The target is a DUF1934 domain-containing protein from Bacillales.

Target sequence: MDSKTAGQTVQIRLHSSIQHPGQDKETHQIEALGRYVEKMGSSYLQYEEDQDGQKIQTTVKLGSDDALIMRSGAIKMRLPFSVGDDRQGEYRNNHVTFKLQVKTKVLRFIEEEMSGEFEVAYELYAEGSLLGTYELSITYSEGIK

Starting minibinder sequence: VTRVNRERSGNGGYRVEELDPEQAGVLRRVARENLEAAGIPATPEAVEELADVLVEAMYNYMS

Backbone model:
Amino acid sequence: MDSKTAGQTVQIRLHSSIQHPGQDKETHQIEALGRYVEKMGSSYLQYEEDQDGQKIQTTVKLGSDDALIMRSGAIKMRLPFSVGDDRQGEYRNNHVTFKLQVKTKVLRFIEEEMSGEFEVAYELYAEGSLLGTYELSITYSEGIK
Amino acid sequence: VTRVNRERSGNGGYRVEELDPEQAGVLRRVARENLEAAGIPATPEAVEELADVLVEAMYNYMS
Repeated sequence: MDSKTAGQTVQIRLHSSIQHPGQDKETHQIEALGRYVEKMGSSYLQYEEDQDGQKIQTTVKLGSDDALIMRSGAIKMRLPFSVGDDRQGEYRNNHVTFKLQVKTKVLRFIEEEMSGEFEVAYELYAEGSLLGTYELSITYSEGIK
Repeated sequence: VTRVNRERSGNGGYRVEELDPEQAGVLRRVARENLEAAGIPATPEAVEELADVLVEAMYNYMS
């Protein structure tokens, strides 16, 4: 569709789950307006987050075989996902570069004509030690209710 | 649209000294490596301060 090449406004519902060793599990929910874009055979979601007054632009390359979360703005971040194929991720700001190993446990993407569901479950490691266990579930739809 | 911070359990999410020893050790080592790569003296105070930045990243940006 022509609108998908130029981007389509979508309503995004995001659920995340964070478990760090020695800490209670935390969950977060966000609803936001974002963009859905198809480019060169791949589907992308784009949305803005506000973390402690800092603007973060998030792009998710959606997929069932591999996927990618990228963040830019106050920080830069890249998390590549592939089940059974550990990948290297990275976080940076003006002071640090933080290299990460991404171990993907679940990766699922189901796309319908006007909506989609994306789920990823993963662990992050730094220099061989577990930092935490994470889940991210995103649904998006083209309609605004 | 603004992401609203939610209260986390405990106070350990923002201070490296409040993490499990293995995690704290890793984050201090990463902090030292960053300081050394930048040509900055890796004093205990500088390492601790930068390790706290890494804890913040871990809790705010990894999901």

Every structure here, and every gain, loss or tie, is a computational estimate rather than a measurement.

## Variant 1: E22D/M62A

The binder's Glu22, in helix 1, hydrogen-bonds to target Ser129. Its Met62, just past helix 2, sits among target Met77, Tyr91, Phe98, Leu100, Leu124 and Tyr134. Next to the starting design, E22D/M62A is predicted to bind far worse.

Asp22 has no steady partner, and Ala62 keeps only target Tyr134 and a backbone hydrogen bond to Tyr122. Emptying a hydrophobic pocket is probably costly, though either change could contribute.

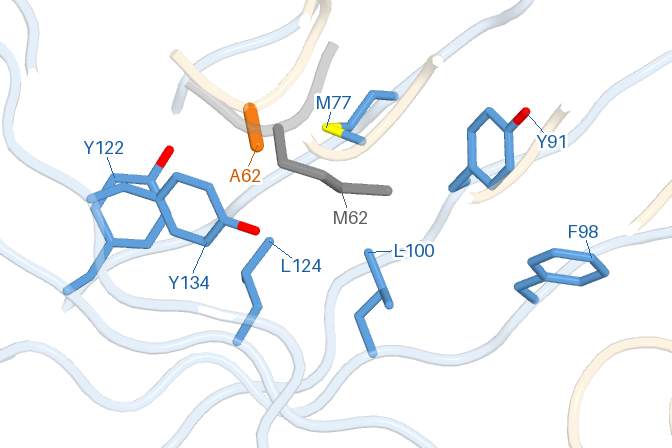
M62A amid target Met77, Tyr91, Phe98 and Tyr134, with the old side chain gray, the new one orange and target residues blue. The close-ups each come from a single predicted structure, whose polar contacts are dashed; some don't hold up in repeat predictions, and the text doesn't count them.

## Variant 2: N34Y/M62F

Asn34, in the binder's helix 1, touches target Val96 and hydrogen-bonds to the Thr97 backbone, while binder Met62 occupies the pocket. I'd call N34Y/M62F a predicted winner for binding, and it becomes the running best.

Tyr34 keeps the hydrogen bond and spreads over target Val96, Thr97 and Phe98. Phe62 retains most pocket contacts, trading target Phe98 for Leu131 as the binder shifts. A rigid ring plausibly suits this greasy hollow, but neither change is tested alone.

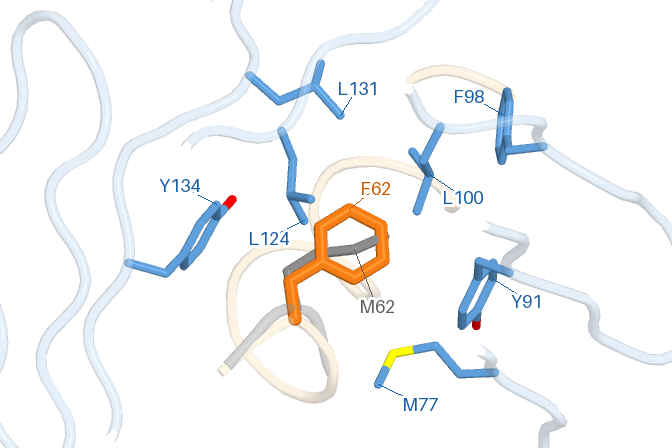
M62F among target Met77, Tyr91, Leu100, Leu124, Leu131 and Tyr134.

## Variant 3: V30D/Y34Q/V53N/S63I

Binder Val30 rests against target Ala126 and Glu127. Its Tyr34 covers the target's Val96 strand, which binder Val53 grazes. The terminal Ser63 touches target Ile18 and Tyr134, with a backbone hydrogen bond to Arg71. With these changes, binding is expected to fall far below the running best.

The binder shifts, Gln34 touches only target His95, and Ile63's backbone bonds to target Tyr122 instead. Asn53 has no steady contact. Asp30 hydrogen-bonds to target Asn93 but puts a charge against Val96, one possible cost among several.

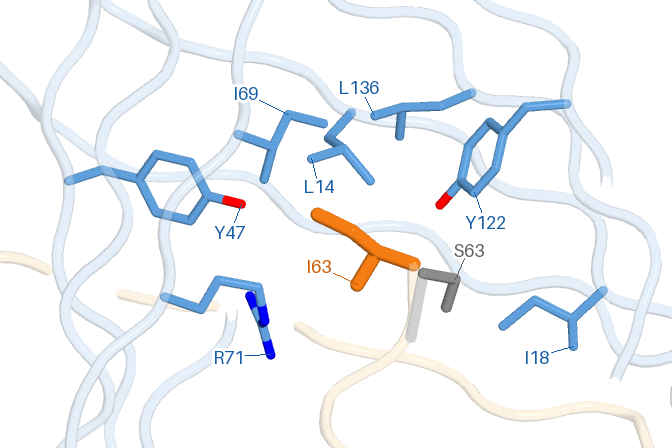
S63I with target Ile18, Ile69, Arg71, Tyr122 and Leu136.

## Variant 4: E7R/Y61R

The binder's loop residue Glu7 has no lasting contact. Its Tyr61, in helix 2, nestles among target Gln51, Ile56, Ile75 and Tyr91, with a backbone hydrogen bond to Arg71. The computed outcome for target engagement is a large loss.

No reliable binding arrangement emerges. My inference is that Arg61 gives up aromatic packing and brings a positive charge near target Arg71, though E7R may also matter.

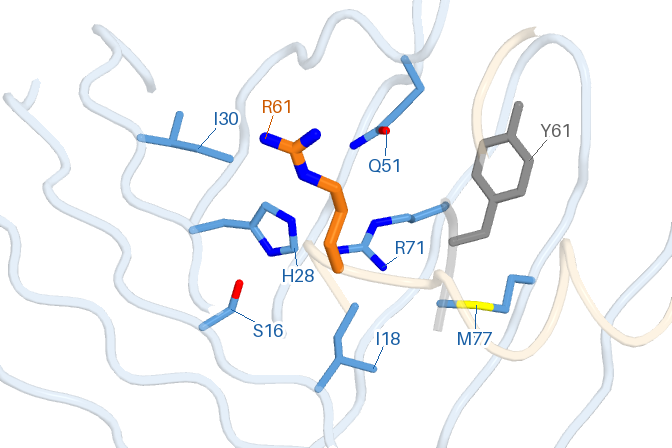
Y61R laid onto the earlier design's pose, with target Ile18, Gln51, Arg71 and Met77.

## Variant 5: L27F/Y34F/A57L/F62I

Binder Leu27 brushes target Leu131, and binder Ala57 sits against target Tyr91. The binder's Tyr34 covers the strand, and its Phe62 fills the pocket. Next to the running best, this variant is modelled to bind far worse.

The binder cannot be placed with confidence. All four replacements are hydrophobic, so shape is a likely problem: Leu57 may crowd target Tyr91, and branched Ile62 may fit the pocket poorly.

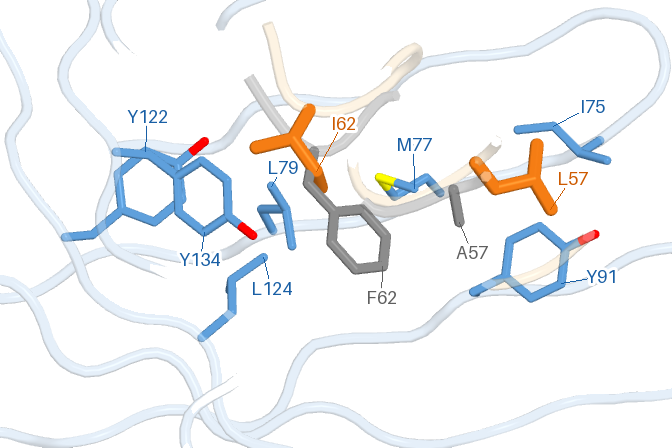
F62I and A57L with target Ile75, Met77, Tyr91, Leu124 and Tyr134.

## Variant 6: G10L/A57K

Gly10, in a binder loop, skims target Asp52, while Ala57 in helix 2 meets target Tyr91. I'd call G10L/A57K a loser for predicted binding, by a wide margin.

There is no trustworthy complex to inspect. A long, charged lysine may not fit where a methyl group sat, and replacing glycine could restrict the loop.

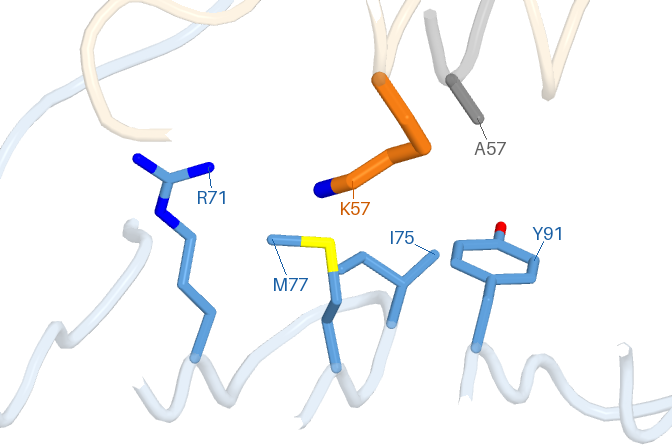
A57K with target Arg71, Ile75, Met77 and Tyr91.

## Variant 7: R8D/V53T/Y59N/Y61W

Binder Arg8 forms a salt bridge with target Glu26. The binder's Tyr59 touches that glutamate and hydrogen-bonds to target His20, its Val53 grazes the strand, and its Tyr61 lies against target Gln51, Ile56, Ile75 and Tyr91. Binding is expected to drop sharply relative to the running best.

In a shifted pose, Asp8 loses the salt bridge, Asn59 only brushes target Ile18 and His20, and Trp61 contacts just target Arg71. Thr53 reaches target Tyr91, apparently too little to offset the lost charge pairing and ring packing.

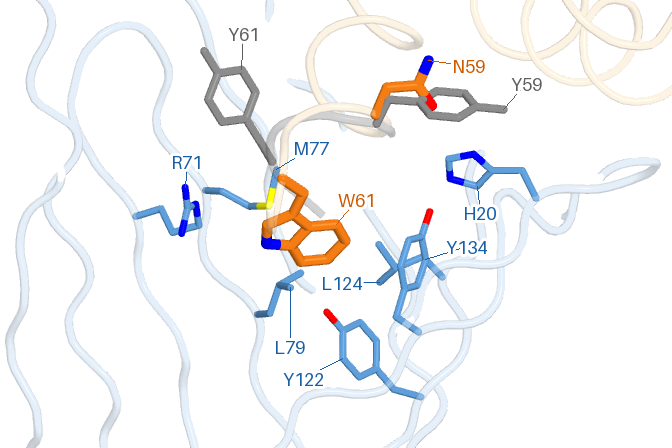
Y61W and Y59N with target His20, Arg71, Met77 and Tyr134.

## Variant 8: R6N/G10Y/Q23V/L54W

On the binder, Arg6 has no steady partner, Gly10 skims target Asp52, Gln23 touches target Pro21, and Leu54 rests on target Phe98 and Leu131. The predicted result for engagement is a heavy loss.

Trp54 adds target Leu100 and Ala126, while the other three keep similar contacts. Elsewhere, binder Val30 loses target Ala126. The bulky ring might displace its neighbours, but the contacts don't clearly explain the drop.

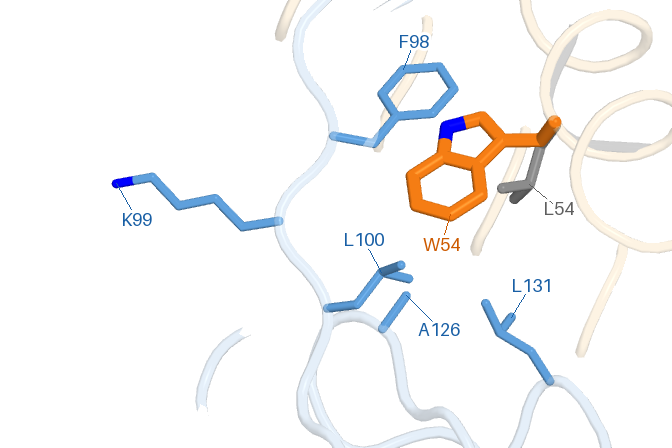
L54W with target Phe98, Leu100, Ala126 and Leu131.

## Variant 9: A57G/M58W/N60R/Y61R

All four sit in the binder's helix 2. Ala57 and Tyr61 share target Tyr91, Met58 touches target His20 and Leu131, and Asn60 hydrogen-bonds to target Asp52. Compared with the running best, this variant is predicted to bind much worse.

No dependable pose results. Glycine may loosen the helix and tryptophan may crowd the interface. Y61R now features in two large losses, which is suggestive without isolating it.

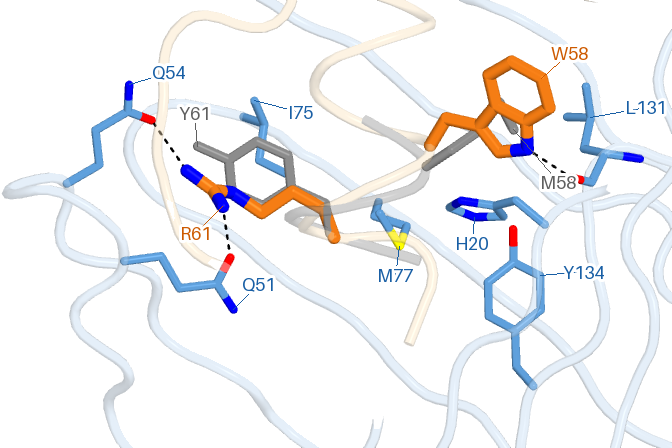
Y61R and M58W with target His20, Gln51, Ile75 and Leu131.

## Variant 10: Y14R/Y34I/L50F/M58G

Binder Tyr14 lightly contacts target Glu26. Its Tyr34 and Leu50 both lean on target Val96 and Phe98, and its Met58 spans target His20 and Leu131. I'd call this combination a big loser for modelled binding.

Its placement is uncertain. Gly58 removes a packing side chain, and both glycine and isoleucine can be awkward in a helix, so the binder's own shape may suffer.

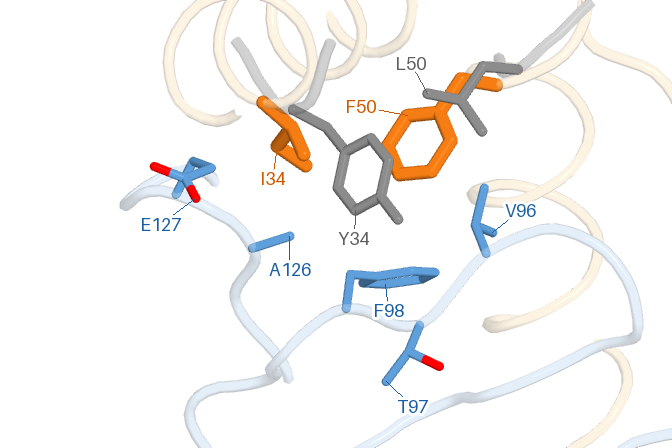
Y34I and L50F with target Val96, Thr97 and Phe98.

## Variant 11: L19R/N60K

Leu19, in the loop before the binder's helix 1, touches target Gln23, and binder Asn60 hydrogen-bonds to target Asp52. With L19R/N60K, binding is expected to increase, and both changes join the running best.

Arg19 only grazes target Gln23. Lys60 forms a salt bridge with target Asp52 and a backbone hydrogen bond to Gln51. Pairing opposite charges is an appealing explanation, although Arg19 may contribute too.

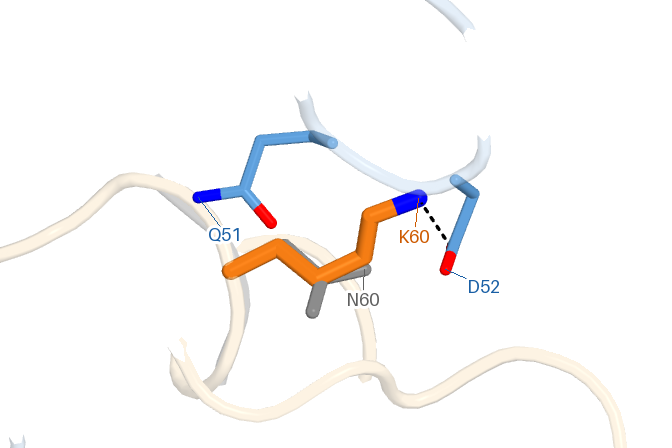
N60K with target Gln51 and Asp52.

## Variant 12: V1A/E7Q/Q23I/Y34N

On the binder, Val1 touches target Ile30, Glu7 has no regular partner, Gln23 meets target Pro21, and Tyr34 covers target Val96 through Phe98. The computed outcome for engagement is an improvement, so all four changes carry forward.

The pose shifts: Ala1 meets target Leu33, Ile23 reaches target Leu131, and binder Glu22 regains its hydrogen bond to target Ser129. Gln7 stays free. The new hydrophobic pairing at Ile23 may help. Asn34 still touches target Val96 and bonds to the Thr97 backbone, suggesting the ring is dispensable here.

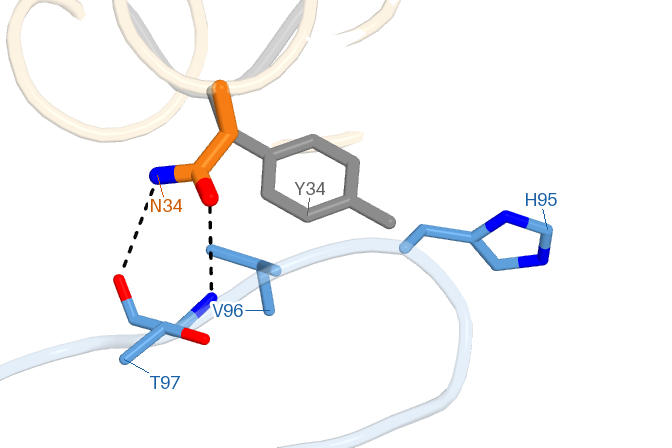
Y34N, with the old binder laid onto the new pose, beside target His95, Val96 and Thr97.

## Variant 13: A1V/V26I

Binder Ala1 touches target Leu33, and Val26 in helix 1 lies against target Ala126 and Glu127. Next to the running best, A1V/V26I is predicted to bind about equally well, and is not kept.

Val1 makes no lasting contact, while Ile26 keeps the same partners. The extra carbon seems to find nothing new to grip.

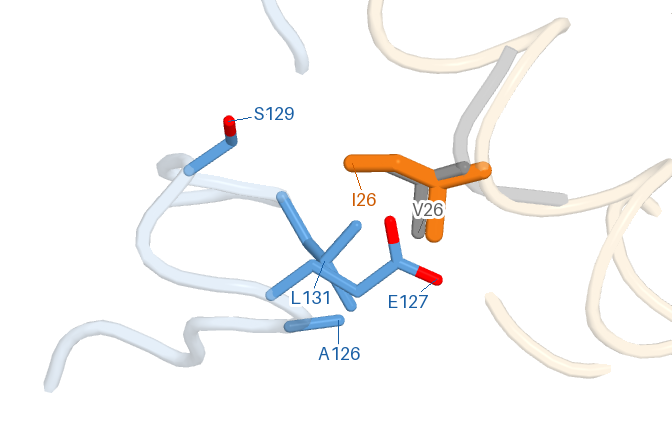
V26I with target Ala126, Glu127, Ser129 and Leu131.

## Variant 14: E22P/L50I

Binder Glu22 hydrogen-bonds to target Ser129, and Leu50 in helix 2 brushes target His95 and Val96. I'd call E22P/L50I a predicted loser for binding.

Ile50 settles against target Val96, but Pro22 has no steady contact. Proline's side chain cannot replace the hydrogen bond, which may outweigh any packing gained.

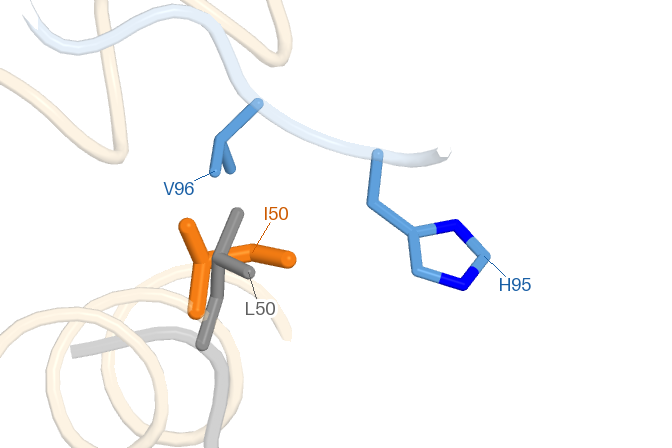
L50I with target His95 and Val96.

## Variant 15: R19Y/E22Q/N34Y/Y61Q

The binder's Arg19, Glu22 and Asn34 now hydrogen-bond to target Gln23, Ser129 and the Thr97 backbone, respectively. Its Tyr61 sits among target Gln51, Ile56, Ile75 and Tyr91. Once these changes are made, binding is expected to decrease greatly.

Tyr19 gains target His20 and a bond to the Leu131 backbone, and Gln22 holds target Ser129. However, Tyr34 lacks the bond to target Thr97, and Gln61, though hydrogen-bonded to target Gln51, loses Ile56. Giving up the strand bond and the ring at 61 probably outweighs the gains.

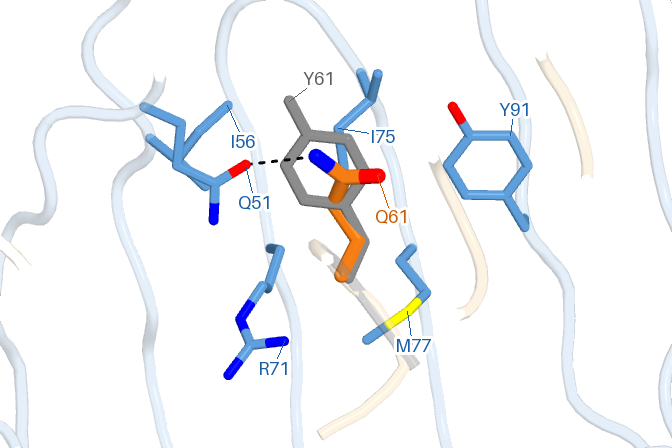
Y61Q with target Gln51, Ile56, Arg71, Ile75 and Tyr91.

## Variant 16: E18D/K60R

Binder Glu18 bonds through its backbone to target Gln23, and binder Lys60 engages target Gln51 and Asp52. The modelled outcome for engagement is essentially no change, so the running best stands.

Asp18 keeps the backbone bond, which needs no particular side chain. Arg60 hydrogen-bonds to target Gln51 but loses the salt bridge, hinting that one polar interaction can substitute for another here.

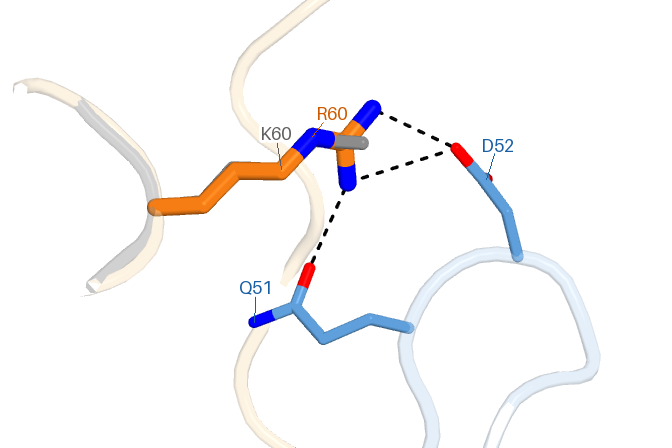
K60R with target Gln51 and Asp52.

## Variant 17: N5H/R29N

The binder's loop residue Asn5 skims target Asp50, and Arg29 in helix 1 forms a salt bridge with target Glu127. N5H/R29N is predicted to bind about as well as the running best, which stays in place.

His5 lightly touches target His28, Gln51 and Asp52. Asn29 hydrogen-bonds to target Glu127, and binder Arg3 gains a salt bridge with target Glu49. These exchanges may simply balance.

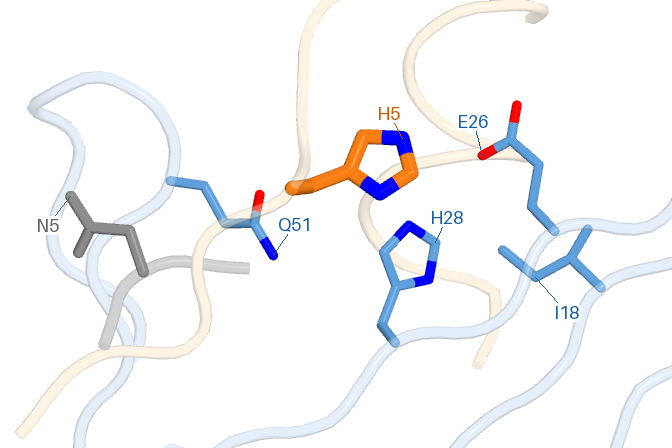
N5H, with the old binder laid onto the new pose, near target Ile18, Glu26, His28 and Gln51.

## What this target wants

The best design overall is variant 12, with a confidently modelled interface and far better predicted binding than the start. Its net changes are V1A/E7Q/L19R/Q23I/N60K/M62F.

Final sequence: ATRVNRQRSGNGGYRVEERDPEIAGVLRRVARENLEAAGIPATPEAVEELADVLVEAMYKYFS

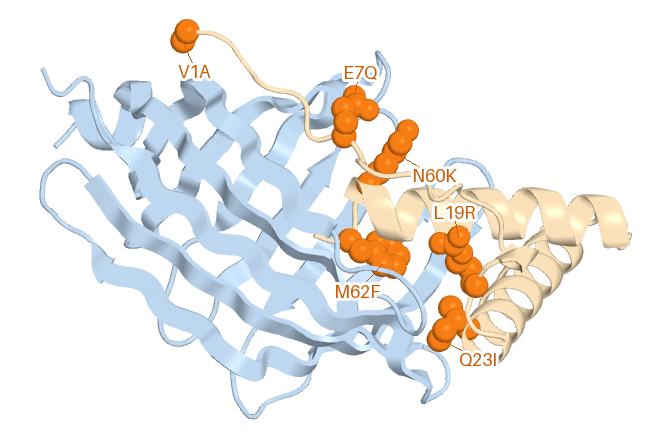
The final complex, with the target pale blue, the binder pale orange and side chains that differ from the start as orange spheres.

Because the changes come in groups, lessons about single positions are inferences. The predictions favor two aromatic anchors near the binder's C-terminus. Phe62 fills the pocket of target Met77, Tyr91, Phe98, Leu100, Leu124 and Tyr134. Methionine also fits, whereas alanine and isoleucine appear only in much poorer variants. Tyr61 lies against target Gln51, Ile56, Ile75 and Tyr91, and every variant with arginine, tryptophan or glutamine there fares far worse. Backbone hydrogen bonds to target Arg71 and Tyr122 hold this end in place.

Along helix 2, the predictions favor closely fitted side chains: Leu54 on target Phe98, a small Ala57 against target Tyr91, and Met58 and Tyr59 beside target His20. Position 60 accepts lysine or arginine near target Gln51 and Asp52.

On helix 1, they favor hydrophobic residues at 23, 26, 27 and 30, facing target Leu131, Ala126 and Phe98. Around these sit polar partners: Glu22 for target Ser129, arginine or asparagine at 29 for target Glu127, and Asn34 for the target's Thr97 backbone, which tyrosine can also reach in some designs.

The predictions argue against shrinking the anchors, adding bulk at 54 or 57, placing glycine in helix 2, and putting charges against the target's hydrophobic surface.